The target is a eukaryotic glutaredoxin.

Target sequence: MALPKAKEIVSSNSVVVFSKTYCPFCVEVKKLFGSLDANYKVFELDTEPDGTEIQAALLQWTGQRTVPNVFIGGNHIGGCDDTTNLHNQGKLVPLLTSAGAVTKSTA

Starting nanobody, numbered sequentially along the chain: AVQLQASGGGFVQPGGSLRLSCAASGFDVEFDNMGWFRQAPGKEREFVSSIFIVLDRTNYADSVKGRFTISRDNSKNTVYLQMNSLRAEDTATYYCAKRDMGYPFREYDYWGQGTQVTVSS

Modelled complex:
Amino acid sequence: MALPKAKEIVSSNSVVVFSKTYCPFCVEVKKLFGSLDANYKVFELDTEPDGTEIQAALLQWTGQRTVPNVFIGGNHIGGCDDTTNLHNQGKLVPLLTSAGAVTKSTA
Amino acid sequence: AVQLQASGGGFVQPGGSLRLSCAASGFDVEFDNMGWFRQAPGKEREFVSSIFIVLDRTNYADSVKGRFTISRDNSKNTVYLQMNSLRAEDTATYYCAKRDMGYPFREYDYWGQGTQVTVSS
Repeated sequence: MALPKAKEIVSSNSVVVFSKTYCPFCVEVKKLFGSLDANYKVFELDTEPDGTEIQAALLQWTGQRTVPNVFIGGNHIGGCDDTTNLHNQGKLVPLLTSAGAVTKSTA
Repeated sequence: AVQLQASGGGFVQPGGSLRLSCAASGFDVEFDNMGWFRQAPGKEREFVSSIFIVLDRTNYADSVKGRFTISRDNSKNTVYLQMNSLRAEDTATYYCAKRDMGYPFREYDYWGQGTQVTVSS
């Protein structure tokens, strides 16, 4: 079933972005994580044979149909706006650090 | 090193209330998942409640929904469990725990010492 697969993907990676290759907000989120040198996993729903089923399972599980659909440390964060808001509050980098997605920065 | 100190247990009559505290050191609770578990004599440890603190997202076991509330005070690096309408079946040793948010899987891997809660008339 798609729901157990979605949960396994989320629990097996420090950061997961469920994405579609053509989505501008997905690109924006990937650029944000890239600019932070974060270790993140992308699951491109539009290129996977079960991508539609996975997206439906994510809606059932999280209440979010849209992409990007972001998880950090196994926890649902939200979409592009939610991720960007955490960053603007100064909370995204500490959260990524706690999840082991970024290396310790030099100060 | 990660350390968790649970406290606040005691004896209470049915229908009463207790507030458990879990003081943490060695990490910032705000950016972590914290949980409460309990174990009665002769039973397996069971999940009670959890919180993903930065987004204030909580979960509860069905047996405690509506009676227990998990909360936090980030300035004290402490998580709380408010237990209301206590029943005899809530009698157990209560443990707080931290889940490592890194890969792999969501398992609680740091545990505090337990605190005893006894509900008896």

All structures and effects described here come from comparing computed models of the complex, and none has been measured.

The first design changes the binder's phenylalanine 105 to tyrosine, at a CDR3 position with no consistent target contact. With the starting nanobody as the template, predicted affinity stays about at baseline. Tyr105 also makes no lasting contact, so its added hydroxyl probably has little to act on. The substitution is not kept.

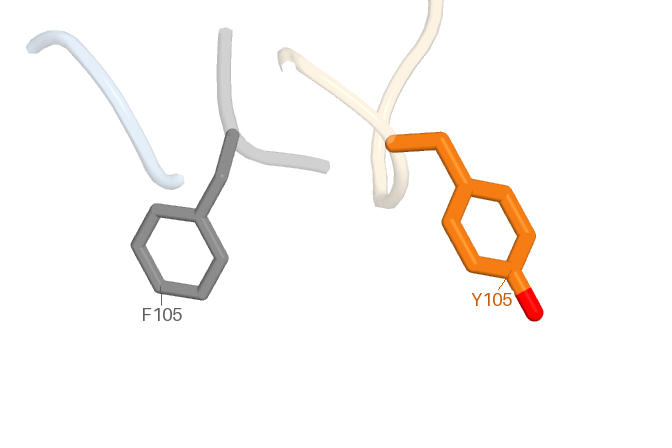
Phenylalanine 105 to tyrosine, with the earlier binder overlaid on the new pose, the old side chain gray and the new one orange; target residues, blue in other close-ups, are too distant to appear. The close-ups each come from a single predicted structure, whose polar contacts are dashed; a bond that most other predictions lack is treated as absent in the text.

The next design changes phenylalanine 52 to glutamine in CDR2, where the ring rests against the target's Asn75, Ile77 and Leu95. For predicted binding, this is very harmful. The model cannot place the binder reliably, which suggests that a flexible, polar amide is a poor replacement for a ring covering hydrophobic side chains.

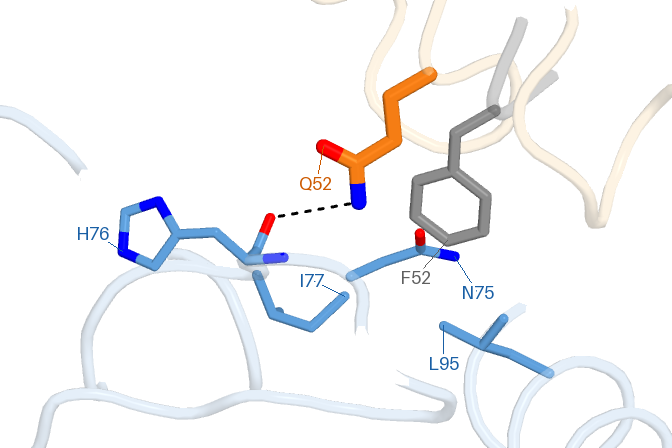
Phenylalanine 52 to glutamine, with target Asn75, His76, Ile77 and Leu95.

Leucine 55 to arginine in CDR2 is combined with glycine 102 to tryptophan in CDR3. In the template, Leu55 lies against target Ile77, while Gly102 only grazes target Ser98 and Ala99. The binder is now predicted to bind much less readily, and no dependable bound arrangement emerges. A charge beside Ile77 or the bulk of tryptophan could be responsible, but the two effects cannot be separated.

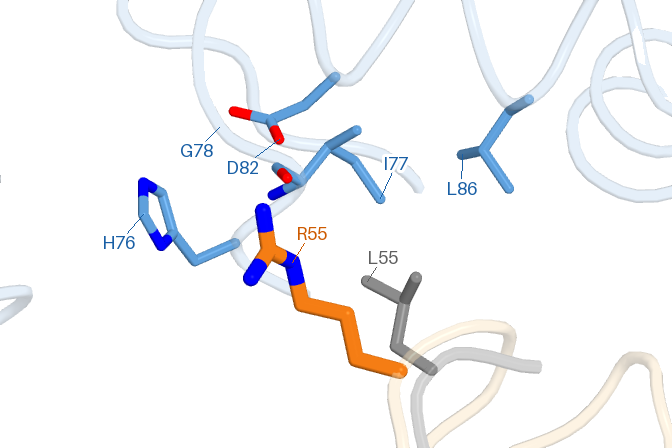
Leucine 55 to arginine, overlaid on the template's pose, with target His76, Ile77, Asp82 and Leu86.

Leucine 55 to tyrosine alters the same contact with target Ile77, this time alone. The effect on modelled binding is strongly negative, and the binder's placement is uncertain. Both replacements for Leu55 are larger and more polar, so the site may prefer a compact aliphatic side chain.

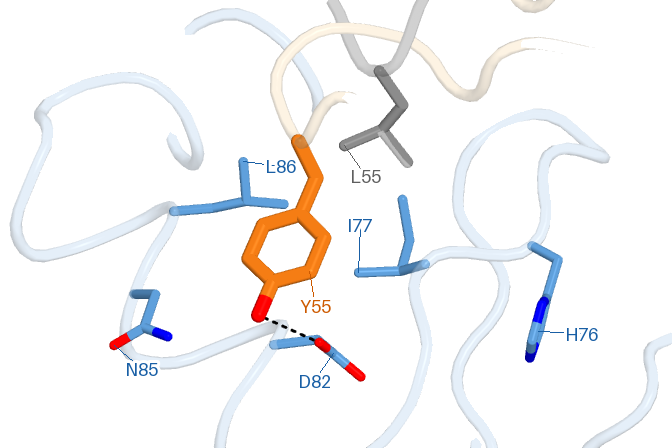
Leucine 55 to tyrosine, with target His76, Ile77, Asp82, Asn85 and Leu86.

Phenylalanine 52 to asparagine puts a short amide in place of the CDR2 ring that covers target Asn75, Ile77 and Leu95. Relative to the template, predicted affinity falls sharply. As with glutamine, no reliable complex is obtained, probably because the amide cannot supply the ring's broad nonpolar surface.

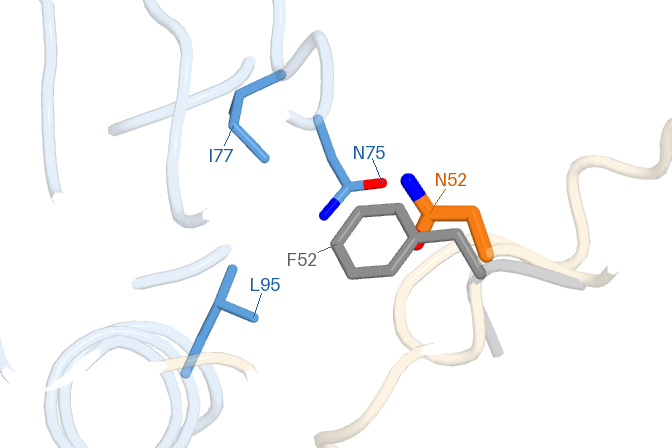
Phenylalanine 52 to asparagine, overlaid on the template's pose, with target Asn75, Ile77 and Leu95.

Arginine 99 to leucine removes a charge from a CDR3 position that has no persistent contact with the target. The substitution is highly detrimental to predicted binding and leaves the binder without a well-defined position. Direct contacts do not explain this, although Arg99 may help to shape its loop.

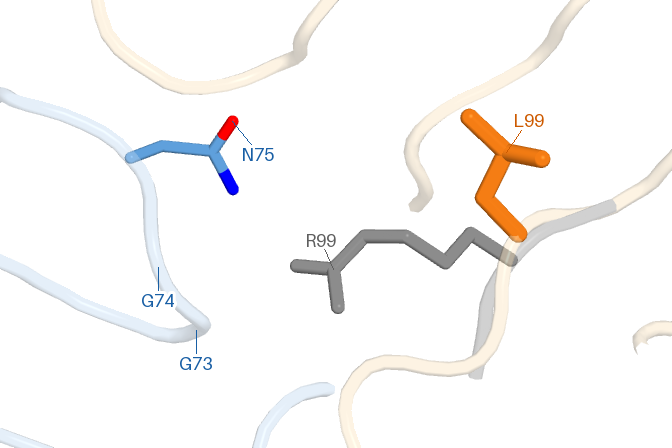
Arginine 99 to leucine, overlaid on the template's pose, with target Gly73, Gly74 and Asn75.

Glycine 102 to arginine adds a long side chain where CDR3 only brushes target Ser98 and Ala99. The binder is expected to bind more readily. Arg102 settles against target Ala99 and Gly100, and the binder's Pro104 gains contacts with target Ser11, Gly73 and Gly74. No salt bridge appears, so the benefit probably comes from added packing at the end of the target helix and a better seated loop. This design becomes the template.

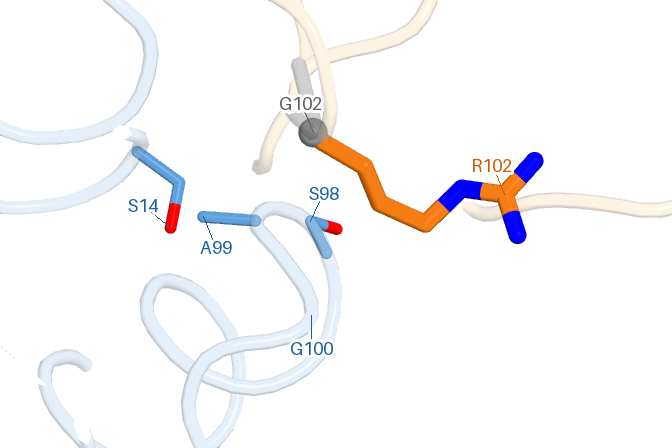
Glycine 102 to arginine, with target Ser14, Ser98, Ala99 and Gly100.

Glutamate 30 to tyrosine replaces a CDR1 residue that forms a salt bridge with Lys91 on a target helix. The effect on computed binding is negative. Tyr30 lies against Lys91 and hydrogen bonds to it, and the binder's Arg57 gains a hydrogen bond to target His76. These contacts apparently do not make up for the lost pairing of opposite charges, and Glu30 stays.

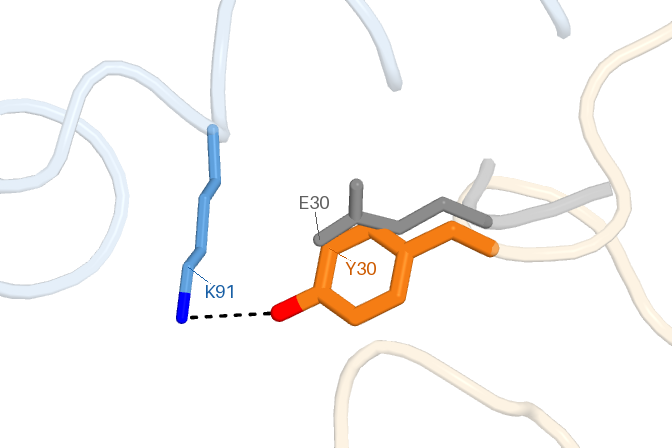
Glutamate 30 to tyrosine, with target Lys91.

The next design pairs phenylalanine 31 to leucine with arginine 102 to serine. Phe31 in CDR1 lies across target Lys91, Pro94 and Leu95 and hydrogen bonds through its backbone to target Ser98, while Arg102 meets target Ala99 and Gly100. Predicted affinity drops far below that of the template. Leu31 only skims Pro94 and Leu95, and Ser102 scarcely reaches Ser98 and Ala99. In CDR3, Met101 loses target Gly73 and Pro104 loses target Ser11 and Gly73, although Tyr103 picks up target Ser12 and Asn13. Both smaller side chains seem to leave the helix less well covered, but this design cannot apportion the loss.

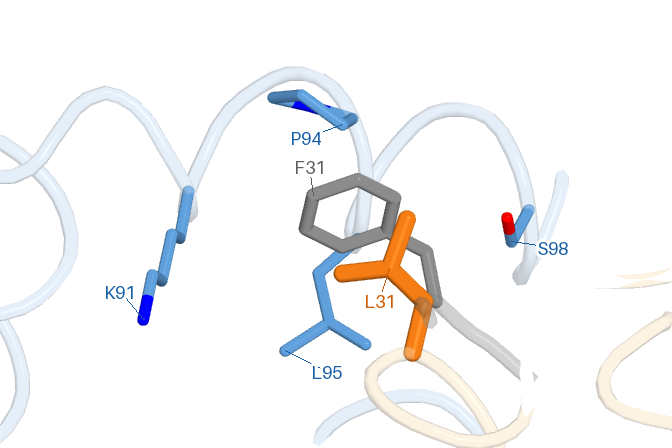
Phenylalanine 31 to leucine, with target Lys91, Pro94, Leu95 and Ser98.

Phenylalanine 52 to leucine keeps a hydrophobic side chain at the CDR2 position that touches target Asn75, Ile77 and Leu95. For modelled binding, it is very harmful. Leu52 retains only the contact with Asn75. The binder's Asn33 also loses its hydrogen bond to that residue, and its Met101 comes away from target Gly73. Taken with the two amides, this suggests that the site needs the size and flat shape of the ring as well as its hydrophobicity.

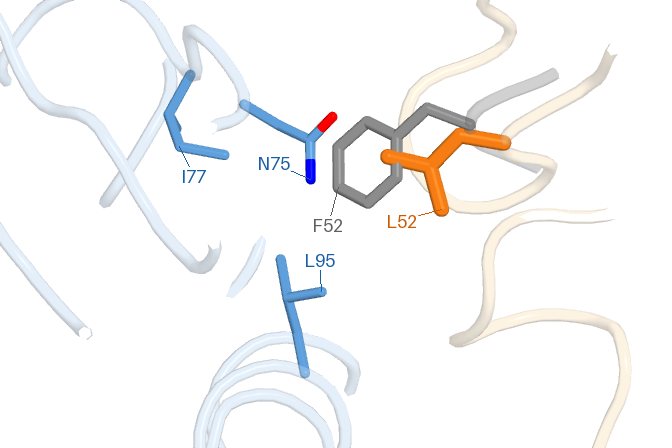
Phenylalanine 52 to leucine, with target Asn75, Ile77 and Leu95.

Asparagine 33 to threonine is made together with phenylalanine 105 to tyrosine. Asn33 in CDR1 hydrogen bonds to target Asn75, and in the current template Phe105 rests on target Ser11, with a hydrogen bond between their backbones. The binder is now predicted to bind more readily. Thr33 and Tyr105 preserve these interactions, and the binder's Arg57 gains a hydrogen bond to target His76. The branched threonine may hold its partner with less flexibility, but neither substitution can be credited alone, since Tyr105 was neutral only in a template where that position had no regular contact. Both are carried into the new template.

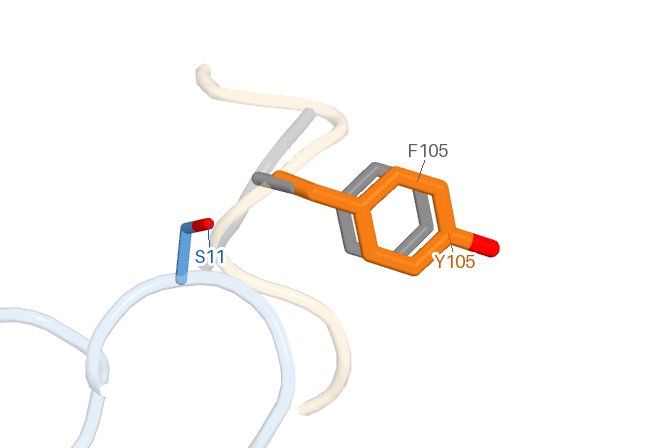
Phenylalanine 105 to tyrosine, with target Ser11.

Proline 104 to serine alters a CDR3 residue nestled among target Ser11, Ser14, Gly73 and Gly74. The predicted effect on binding is negative. Ser104 holds no consistent contact, and the backbone hydrogen bond between the binder's Tyr105 and target Ser11 disappears. The proline ring probably both fills this space and restrains the backbone so that its neighbour can bond.

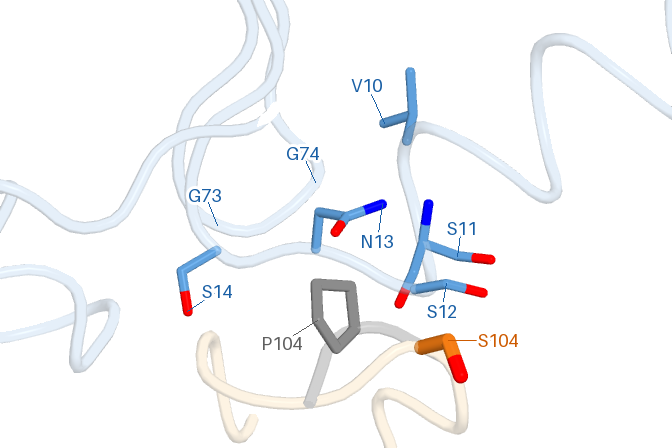
Proline 104 to serine, with target Val10 through Ser14, Gly73 and Gly74.

Another design combines tyrosine 103 to glycine with proline 104 to glutamate. Tyr103 makes only glancing contact with target Ser11, whereas Pro104 sits against that residue and target Ser14, Gly73 and Gly74. Against the template, computed affinity is much lower. Gly103 remains at the edge of Ser11, and Glu104 only grazes target Ser11 and Ser12. A more flexible loop and a charge facing an uncharged patch are both plausible causes.

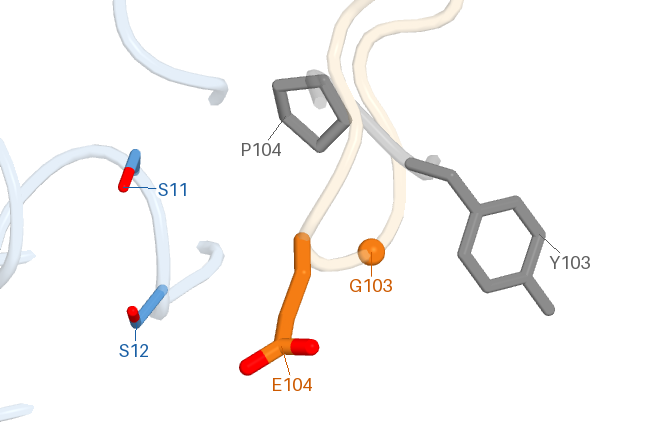
Proline 104 to glutamate and tyrosine 103 to glycine, with the earlier binder overlaid on the new pose, beside target Ser11 and Ser12.

Aspartate 100 to serine removes a CDR3 charge that has no regular partner on the target. This is very damaging to predicted binding. Ser100 has no regular partner either, but the contacts around it shift. Binder Arg102 loses target Ala99, and binder Pro104 loses target Ser11 and Ser14. Meanwhile the binder's Arg99 gains a hydrogen bond to target Asn75, and its Met101 and Arg106 reach target Ser98 and Ser11, respectively. The rearrangement suggests that Asp100 organizes the loop from within.

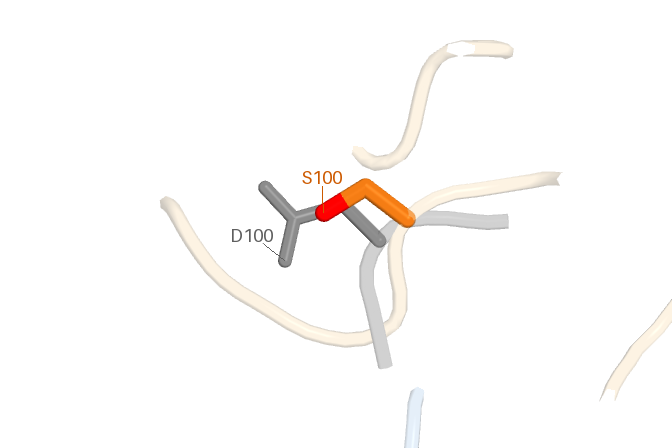
Aspartate 100 to serine, with no target residue near enough to be drawn.

Phenylalanine 52 to arginine places a long, charged side chain at the CDR2 contact with target Asn75, Ile77 and Leu95. The binder is expected to bind far less readily, and the model finds no convincing way to seat it. Bulk alone seems insufficient here, and burying a charge against isoleucine and leucine is likely to be costly.

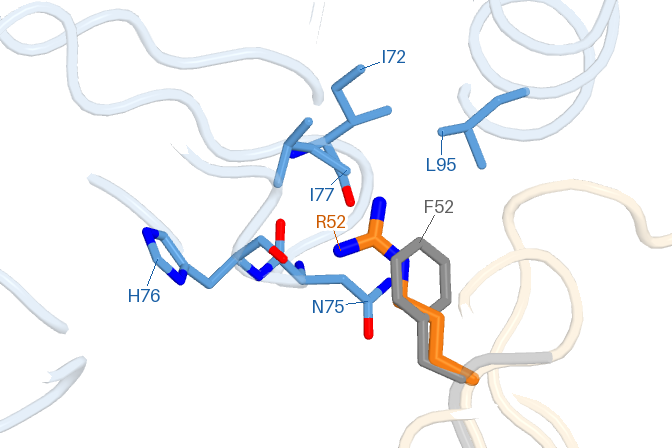
Phenylalanine 52 to arginine, overlaid on the template's pose, with target Ile72, Asn75, His76, Ile77 and Leu95.

Arginine 102 to serine, now made alone, shortens the CDR3 side chain that lies on target Ala99 and Gly100. The effect on modelled binding is negative. Ser102 makes only marginal contact, and the binder's Pro104 loses target Ser11, Ser14 and Gly73. New contacts from binder Tyr103 to target Ser12 and Asn13, and from binder Arg106 to target Ser11, do not appear to compensate. Like glycine, serine is probably too small to seat the loop. The loss is milder than when Leu31 accompanied it, which hints that Phe31 also matters, although the templates differ.

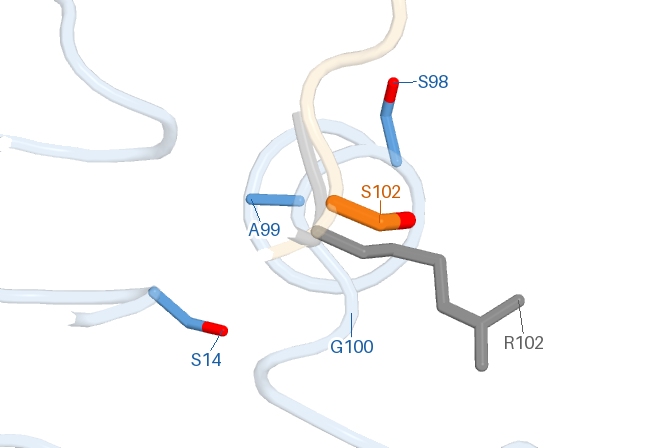
Arginine 102 to serine, with target Ser14, Ser98, Ala99 and Gly100.

Aspartate 32 to histidine replaces a CDR1 residue that hydrogen bonds to target Ser98. With the template as the baseline, predicted affinity rises. His32 lies against Ser98 without the hydrogen bond. A largely neutral ring may cover this part of the helix at a lower cost than a carboxylate, which must shed tightly held water. This design becomes the template.

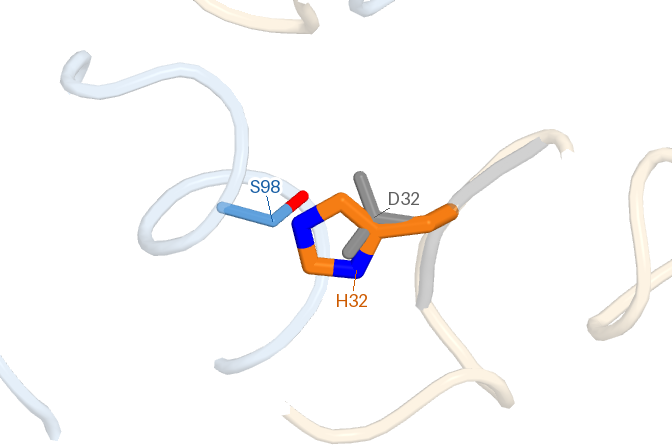
Aspartate 32 to histidine, with target Ser98.

Arginine 99 to tyrosine changes a CDR3 residue that in this template lightly touches target Gly73, Gly74 and Asn75. For predicted binding, the substitution is harmful. Tyr99 makes no sustained contact, and the binder's Pro104 loses target Ser11, Ser14 and Gly73. Instead, binder Met101 and Tyr103 meet target Ser98 and Ser12, respectively, and binder Arg106 hydrogen bonds to the backbone of target Ser11. Together with the leucine result, this suggests that Arg99 supports the loop's conformation in a way that neither uncharged replacement does.

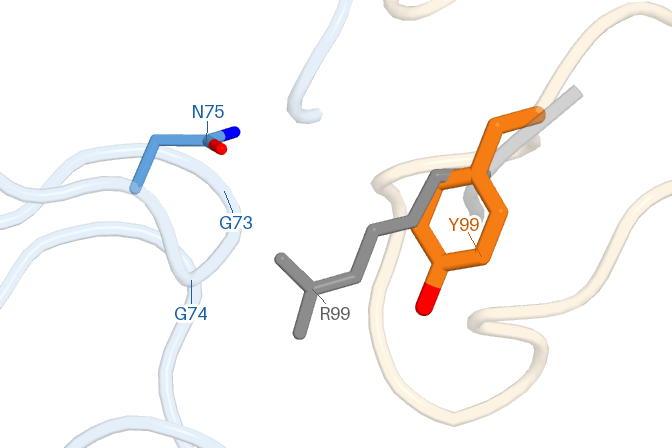
Arginine 99 to tyrosine, with target Gly73, Gly74 and Asn75.

The best design of the series carries aspartate 32 to histidine, asparagine 33 to threonine, glycine 102 to arginine and phenylalanine 105 to tyrosine. It is predicted to bind far better than the starting nanobody, and its interface is modelled with confidence.

Its sequence is: AVQLQASGGGFVQPGGSLRLSCAASGFDVEFHTMGWFRQAPGKEREFVSSIFIVLDRTNYADSVKGRFTISRDNSKNTVYLQMNSLRAEDTATYYCAKRDMRYPYREYDYWGQGTQVTVSS

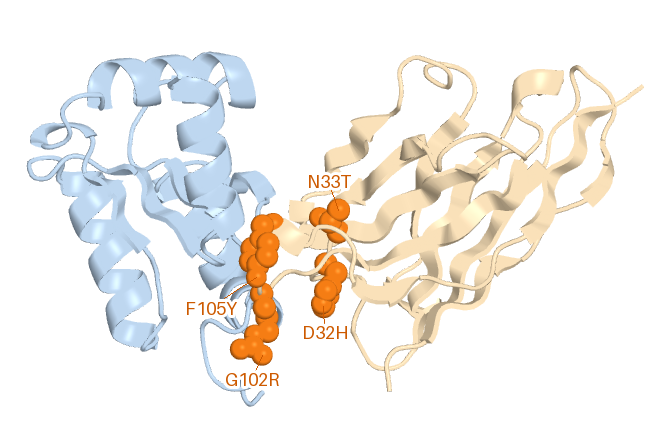
The whole final complex, with the target pale blue, the binder pale orange and the side chains that differ from the start shown as orange spheres.

Against this glutaredoxin, the predictions favor a binder that covers the hydrophobic surface around target Ile77 and Leu95 with closely fitting nonpolar side chains. The clearest preference is for Phe52, which spans target Asn75, Ile77 and Leu95. Beside it, binder Leu55 meets target Ile77 and Leu86, and binder Phe31 lies along the helix at target Lys91, Pro94 and Leu95. Around this core, the favored binder has an acidic residue at position 30 to pair with target Lys91 and a histidine at 32 against target Ser98. Its Thr33 and Arg57 hydrogen bond to the target strand at Asn75 and His76, and its Val54 touches target Lys91, although positions 54 and 57 are not varied in this series.

In CDR3, the predictions favor the long side chain of Arg102 against target Ala99 and Gly100, with Met101 alongside on target Gly73 and Ala99. They also favor a rigid Pro104 among target Ser11, Ser14, Gly73 and Gly74, next to the backbone hydrogen bond from Tyr105 to Ser11. The binder's Arg99 and Asp100 are best retained despite making little direct contact, probably because they hold this loop in shape. The substitutions to avoid in the binder are polar, charged or smaller residues at 52, larger and more polar ones at 55, loss of the charge at 30, very small side chains at 102, and replacement of the proline at 104.